An acidic surface with greasy side chains set among its charges poses a double problem. A binder has to cover the hydrophobic groups while leaving the neighboring carboxylates either in water or with a suitable partner. That is the task at this largely helical site on a carrier domain-containing protein from Candidatus Uhrbacteria. All structures and binding outcomes here are computed predictions, not assay measurements.

Target sequence: MVTRQKLVVELIELICTTLHLEDDKDFKIIETTGLFTDIGIDSLDEADLAMAIEERFGISVRTDEIPKASETTVSNLVDLVMAKLATKTS

Starting design, a 92-residue minibinder: SLEEAEMRARVLVEVEELVRLAEEAIEEGSPPEIIIGYLDPIIFLLAFQISYPLAYSVLMDIYRRNYDKLSPEIREFLEEKLAKSRERIAAQ

Predicted structure:
């Protein structure tokens, strides 16, 4: 069973490793952090992250389920992954 | 899987429509944010659901077909995405 708190931690780690942010001590990623507005990802970074999420969690994400990059926060991604994990287990 | 094949087919149909819309917007001289609004989903959909080589190829076709009509902002946008796509292809 995956708690939301545990997933937040795992997803932040995945974001950091995928986008190569491991050494940025002055930039703290939290649930309200905007992927575009605060981190500054682009569409290619978003694709990298989406693939990493599918691989890490063993889920399949439809493109129409992903919020637009300019509006997406870490919390939005956590909620998406939680929902996909809930439907993955039968 | 069949489900994956159906998703890829849907993505390609959606991309085809987005390309048409992007090129119409370019031809009409639409504001850059409108054109980028069509181009950005093309990049994401192809890179995520198909491959970086296809994303590169489609973007390169749009860039070349429309070069003389592109504003400086859209030229720079496409050139940046083409370069980044090429980097991802090389890293694979």
């Amino acid at each position: 069973m995956v708690t939301r708190q545990k997933l937040v931690v795992e997803l932040i780690e995945l974001i950091c490793t995928t986008l190569h942010l491991e050494d940025d001590k002055d930039f703290k990623i939290i649930e309200t952090t905007g992927l575009f507005t605060d981190i500054g990802i682009d569409s290619l970074d978003e694709a990298d992250l989406a693939m990493a999420i599918e691989e890490r969690f063993g889920i399949s994400v439809r493109t129409d389920e992903i919020p637009k990059a300019s509006e997406t926060t870490v919390s939005n991604l956590v909620d998406l992954v939680m929902a996909k994990l809930a439907t993955k287990t039968s | 899987s069949l489900e994956e094949a159906e998703m890829r087919a849907r993505v390609l149909v959606e991309v085809e429509e987005l390309v048409r819309l992007a090129e119409e917007a370019i031809e009409e001289g639409s504001p850059p944010e409108i054109i980028i609004g069509y181009l950005d989903p093309i990049i994401f959909l192809l890179a995520f659901q198909i491959s970086y080589p296809l994303a590169y190829s489609v973007l390169m076709d749009i860039y070349r077909r429309n070069y003389d009509k592109l504003s400086p902002e859209i030229r720079e946008f496409l050139e940046e995405k083409l370069a980044k796509s090429r980097e991802r292809i090389a890293a694979q």

Each candidate is made from the best design so far, the parent, and compared with it. Mutations always refer to the binder.

## Candidate 1: Y52K

Binder Y52, on helix 3, lies against target L44 and M51 and hydrogen-bonds to D48. With lysine here, predicted affinity increases, and Y52K is carried forward. K52 forms a salt bridge with target D48, and binder K84 gains one with target D45. Charge pairing probably suits this acidic patch better than a neutral hydroxyl does.

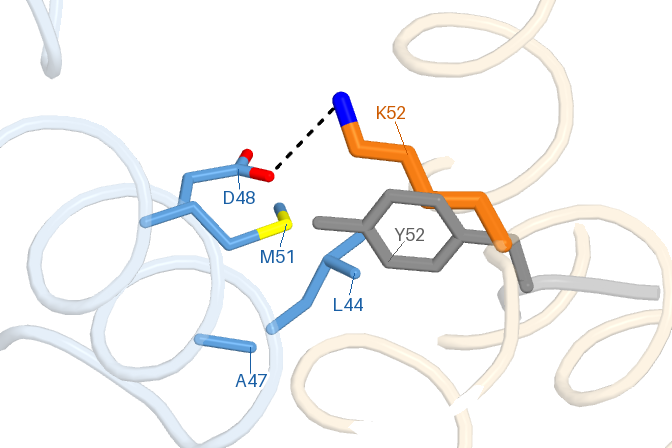
Y52K, with the old side chain in gray, the new one in orange, and target L44, A47, D48 and M51 in blue. Only one of the repeated predictions is pictured each time, with dashes for its possible hydrogen bonds; the text follows the consensus of the predictions, so the two can differ.

## Candidate 2: S85T

On helix 4, binder S85 only grazes target L44. Threonine brings a large increase in predicted affinity and joins the parent. T85 is just as marginal at the interface, so the contacts do not explain the gain.

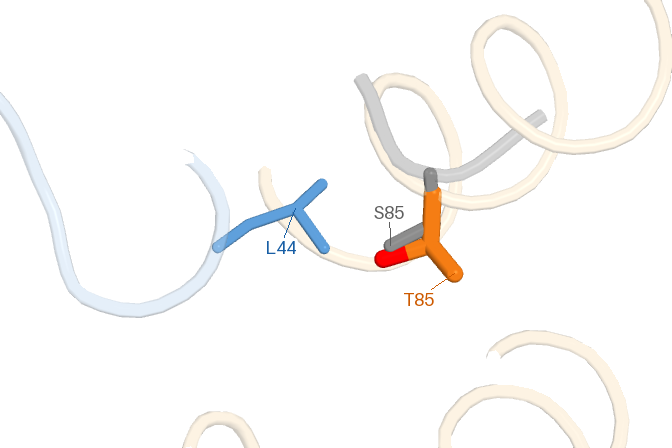
S85T beside target L44.

## Candidate 3: K52Q/R88K

Binder K52 pairs with target D48, while R88, on helix 4, pairs with target D45 and D48. Both touch target L44. Predicted affinity decreases sharply when they are replaced together. K88 keeps its salt bridges, but Q52 offers only a hydrogen bond to target D48. The lost charge is a plausible cause, though neither mutation is isolated.

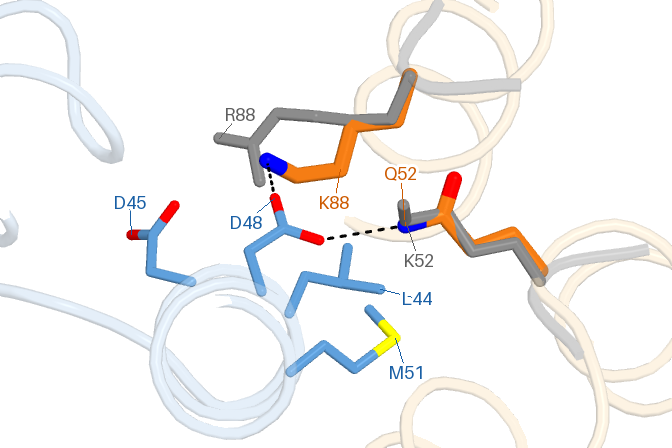
K52Q/R88K with target L44, D45, D48 and M51.

## Candidate 4: F48I

Binder F48, on helix 2, spreads across target A47, A50, M51, E54 and T63. Isoleucine causes a large decrease in predicted affinity. Of that group it reaches only A47 and T63, suggesting that a shorter, branched side chain cannot fill the ring's place.

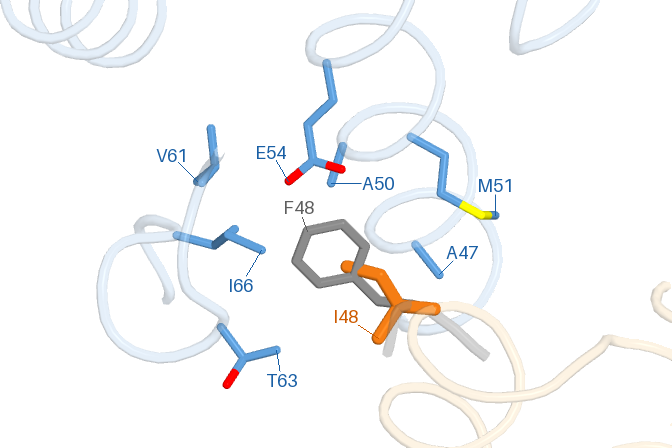
F48I facing target A47, A50, M51, E54 and T63.

## Candidate 5: F44M

A turn away, binder F44 rests on target E46, A47, T63 and I66. Predicted affinity decreases with methionine. M44 loses target T63 and I66, and binder F48 and Q49 also part from T63. The flexible chain may support this area less well.

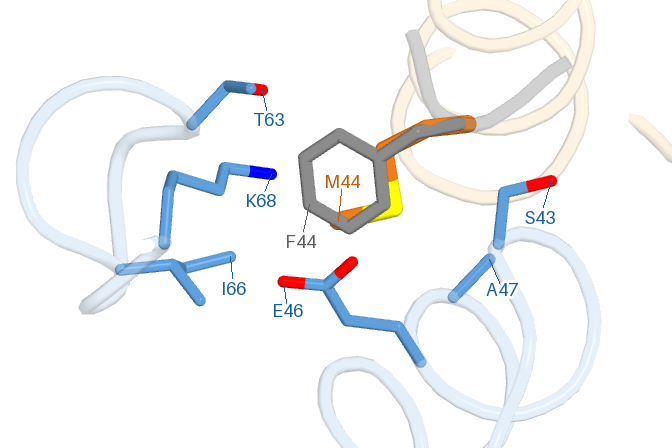
F44M among target E46, A47, T63 and I66.

## Candidate 6: F48Y/T85W

Binder F48 covers the patch around target A50 and M51, and T85 skims target L44. Enlarging both decreases predicted affinity greatly. Y48 adds hydrogen bonds to target E54 and the V61 backbone, and W85 settles onto target L44 as binder K84 leaves it. Burying a hydroxyl or accommodating tryptophan may cost more than these contacts return, but the effects cannot be separated.

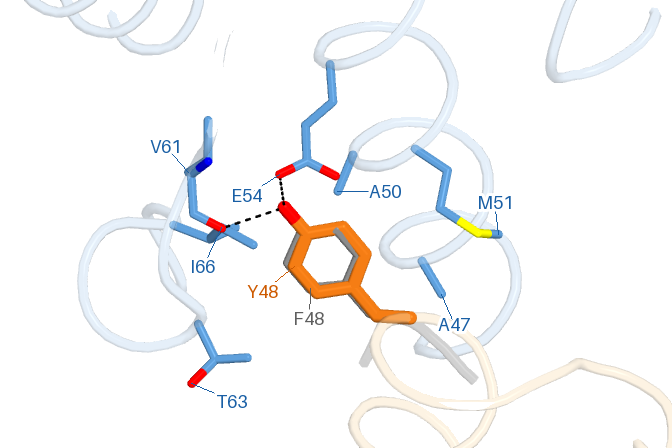
F48Y with target A50, M51, E54 and V61.

## Candidate 7: R88Y

Binder R88 leans on target L44 and forms salt bridges with D45 and D48. Swapping in tyrosine decreases predicted affinity. Y88 touches target L44 and D48 and hydrogen-bonds to D45, so the partners stay the same and the likely deficit is positive charge.

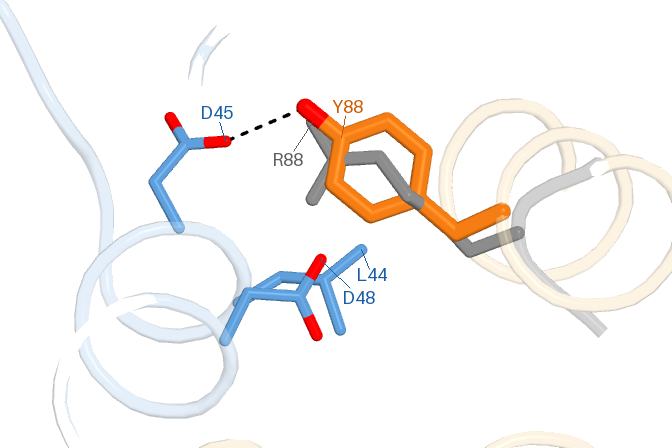
R88Y next to target L44, D45 and D48.

## Candidate 8: F44H/L45N

Binder F44 contacts target E46, A47, T63 and I66, and its neighbor L45 also meets target T63. Making both polar decreases predicted affinity steeply. No reliable bound arrangement emerges, so lost hydrophobic packing is only a possible explanation.

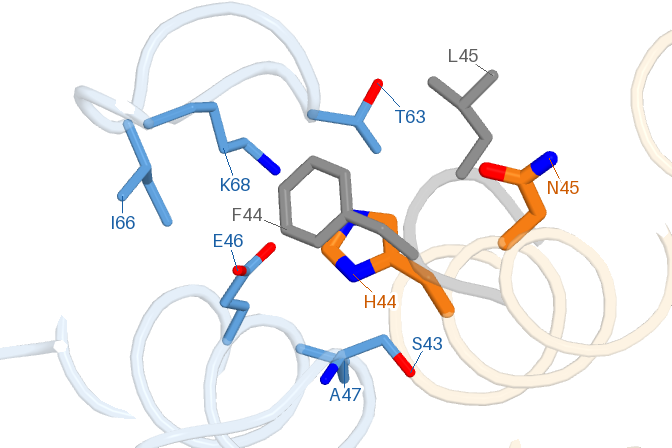
F44H/L45N with target E46, A47, T63 and I66.

## Candidate 9: K81M

Binder K81, on helix 4, makes a salt bridge with target D42. Methionine leaves predicted affinity about the same, and the parent stays. M81 simply rests against that aspartate. The charge may be dispensable because binder K84 also pairs with target D42.

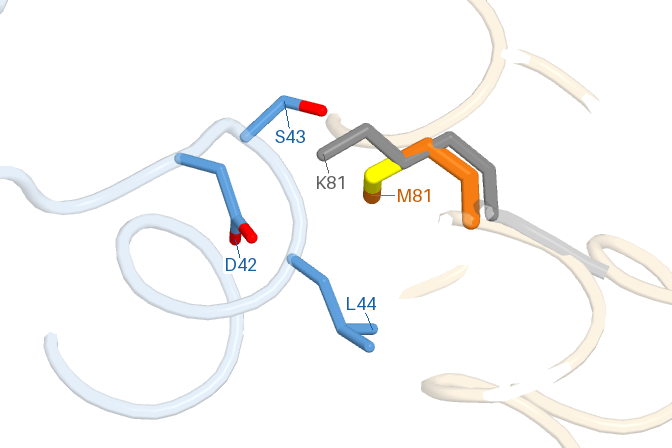
K81M near target D42, S43 and L44.

## Candidate 10: D40N/A47L

On helix 2, binder D40 hydrogen-bonds to target S43 through both backbone and side chain, while binder A47 lightly brushes target L44, A47 and M51. This pair of mutations produces a large decrease in predicted affinity. The complex cannot be modelled with confidence. Leucine might crowd a close approach, or asparagine might weaken the link to target S43.

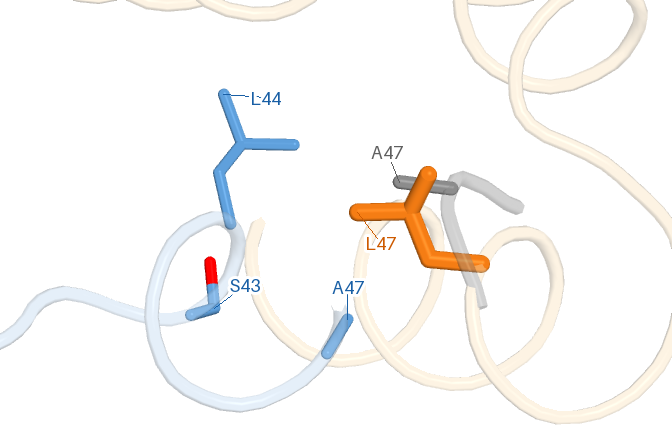
Binder A47L opposite target S43, L44 and A47.

## Candidate 11: Q49F

Binder Q49, on helix 2, sits against target T63. Predicted affinity is essentially unchanged with phenylalanine, which is not kept. F49 touches target T63 while binder F44, L45 and F48 lose it, so the ring may merely trade contacts with its neighbors.

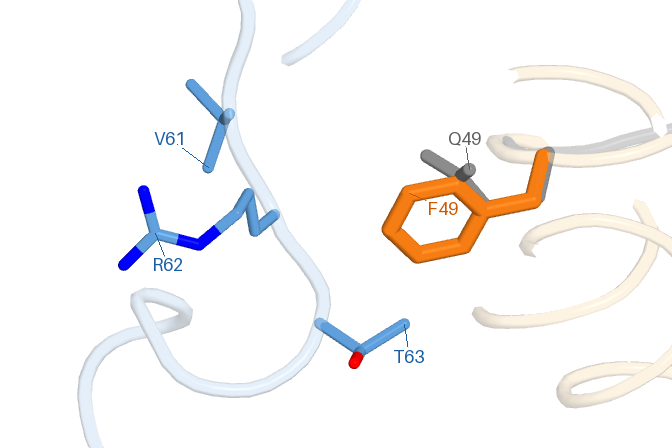
Q49F alongside target V61, R62 and T63.

## Candidate 12: D40H/A47Y

Rings now replace binder D40, the partner of target S43, and binder A47, which is just within reach of target L44, A47 and M51. Predicted affinity decreases sharply. With no trustworthy placement of the binder, crowding and disrupted hydrogen bonding both remain guesses.

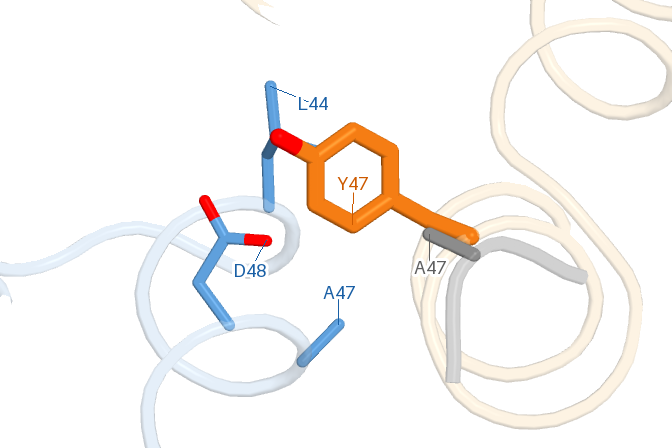
Binder A47Y laid onto the parent's pose, with target L44, A47 and D48.

## Candidate 13: L45N

Binder L45, in contact with target T63, becomes asparagine on its own. Predicted affinity holds roughly steady, and the parent is retained. N45 hardly reaches target T63, so that contact seems to matter little. This points to F44H, alone or in combination, as the problem in candidate 8.

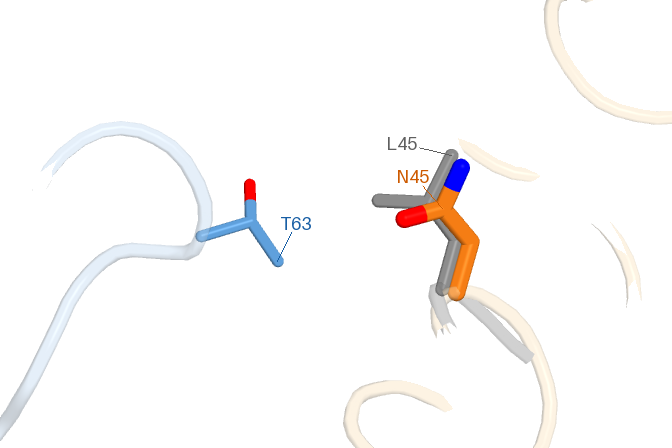
L45N beside target T63.

## Candidate 14: F48R

The patch under binder F48 includes the acidic target E54 along with A47, A50, M51 and T63. With arginine, predicted affinity decreases. R48 gains a salt bridge to target E54 and a hydrogen bond to the V61 backbone, and still covers target A47, A50 and M51. These apparently compensate only partly for the nonpolar ring.

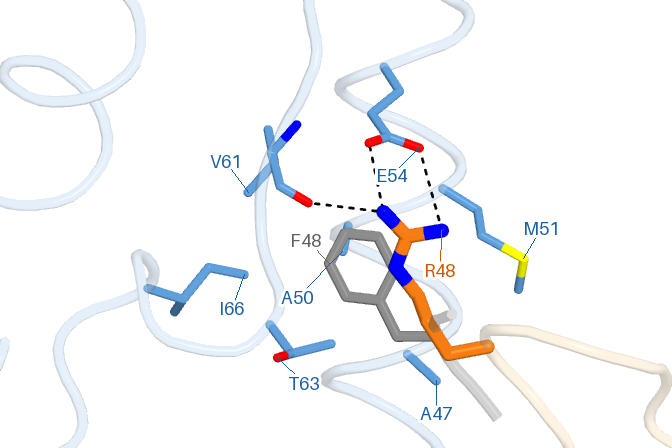
F48R with target A47, A50, M51, E54 and V61.

## Candidate 15: F44L/Q49Y

Binder F44 lies on target E46, A47, T63 and I66, and binder Q49 touches target T63. Predicted affinity increases, and both mutations enter the parent. Binder L44 keeps target E46, A47 and T63, while Y49 rests on T63 and hydrogen-bonds to its backbone. Since Q49F made little difference, the hydroxyl is an appealing explanation, but neither mutation is tested alone.

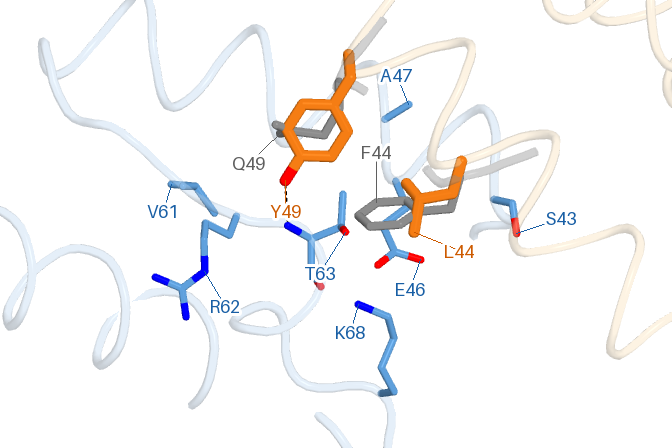
F44L/Q49Y with target E46, A47, R62 and T63.

## Candidate 16: K81A

Binder K81, paired with target D42, is trimmed to alanine. There is no appreciable change in predicted affinity, and lysine stays. A81 makes no lasting target contact, which again suggests that this salt bridge is optional.

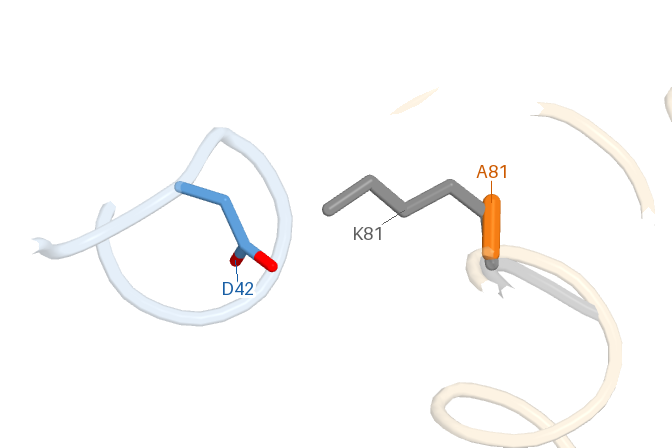
K81A near target D42.

## Candidate 17: F48W

In this parent, binder F48 spans target A47, A50, M51, E54, V61 and T63. Tryptophan decreases predicted affinity by a wide margin. W48 leaves target M51 and E54 for E46, R62 and I66, and binder D40 loses its backbone hydrogen bond to target S43. The larger ring appears to shift the whole fit.

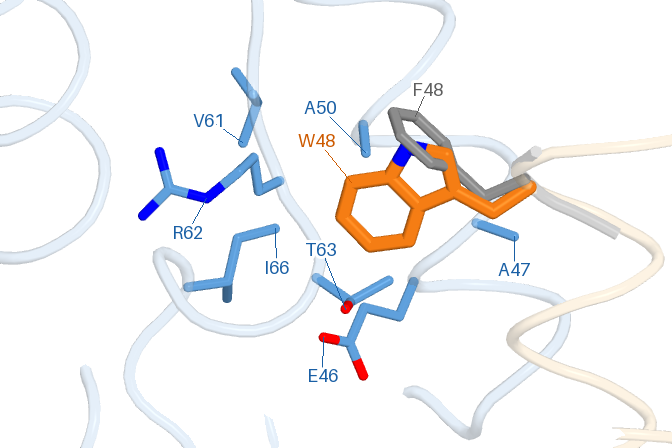
F48W among target E46, A47, A50, R62 and I66.

## Candidate 18: L45F

Binder L45 now makes only glancing contact with target T63. Predicted affinity decreases on changing it to phenylalanine. F45 does lie against target T63, so the contacts offer no clear reason for the loss.

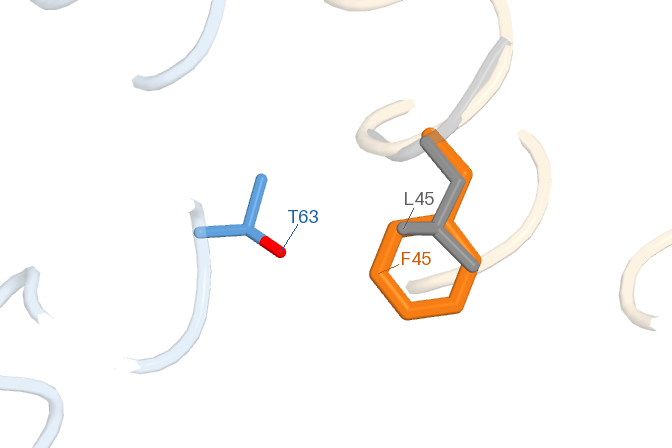
L45F next to target T63.

## The final design

The best design is candidate 15, which carries F44L/Q49Y/Y52K/S85T. Its predicted affinity is far higher than that of the starting design, and its interface is modelled with confidence.

Final sequence: SLEEAEMRARVLVEVEELVRLAEEAIEEGSPPEIIIGYLDPIILLLAFYISKPLAYSVLMDIYRRNYDKLSPEIREFLEEKLAKTRERIAAQ

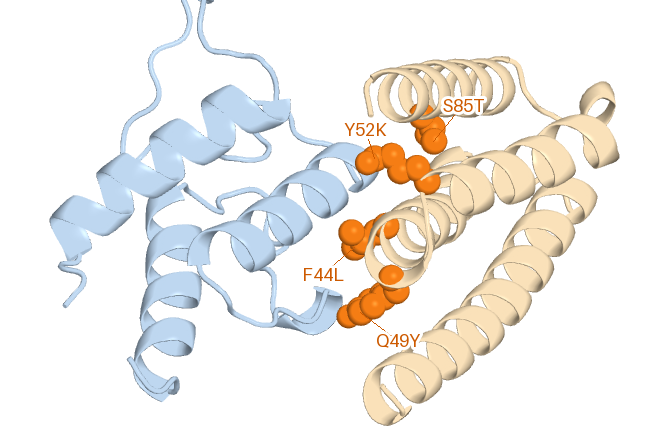
The final complex, with the target in pale blue, the binder in pale orange, and side chains that differ from the start as orange spheres.

## What this target wants

The predictions favor closely fitted nonpolar side chains on binder helix 2. Phenylalanine at position 48, over target A47, A50 and M51, outperforms every replacement tried. Binder I43 covers target S43 and L44, although it is never varied. Position 44 does well with phenylalanine, and the preferred combination is leucine there with a tyrosine at 49 that bonds to the backbone of target T63.

Across the acidic patch, the predictions favor long, positive side chains. Binder K52, K84 and R88 lie against target L44 and, between them, pair with target D42, D45 and D48, meeting the greasy and charged parts of the site at once. Threonine is strongly favored over serine at binder position 85 for reasons the contacts leave open, while position 81 tolerates losing its charge.

The predicted liabilities in the binder are neutral residues at 52 or 88, methionine and probably histidine at 44, and phenylalanine at 45. Binder D40 and the small A47 are safest left alone, though they are only tested together. Extra contacts are no guarantee: at position 48, even a new salt bridge comes with lower predicted affinity than the plain phenyl ring.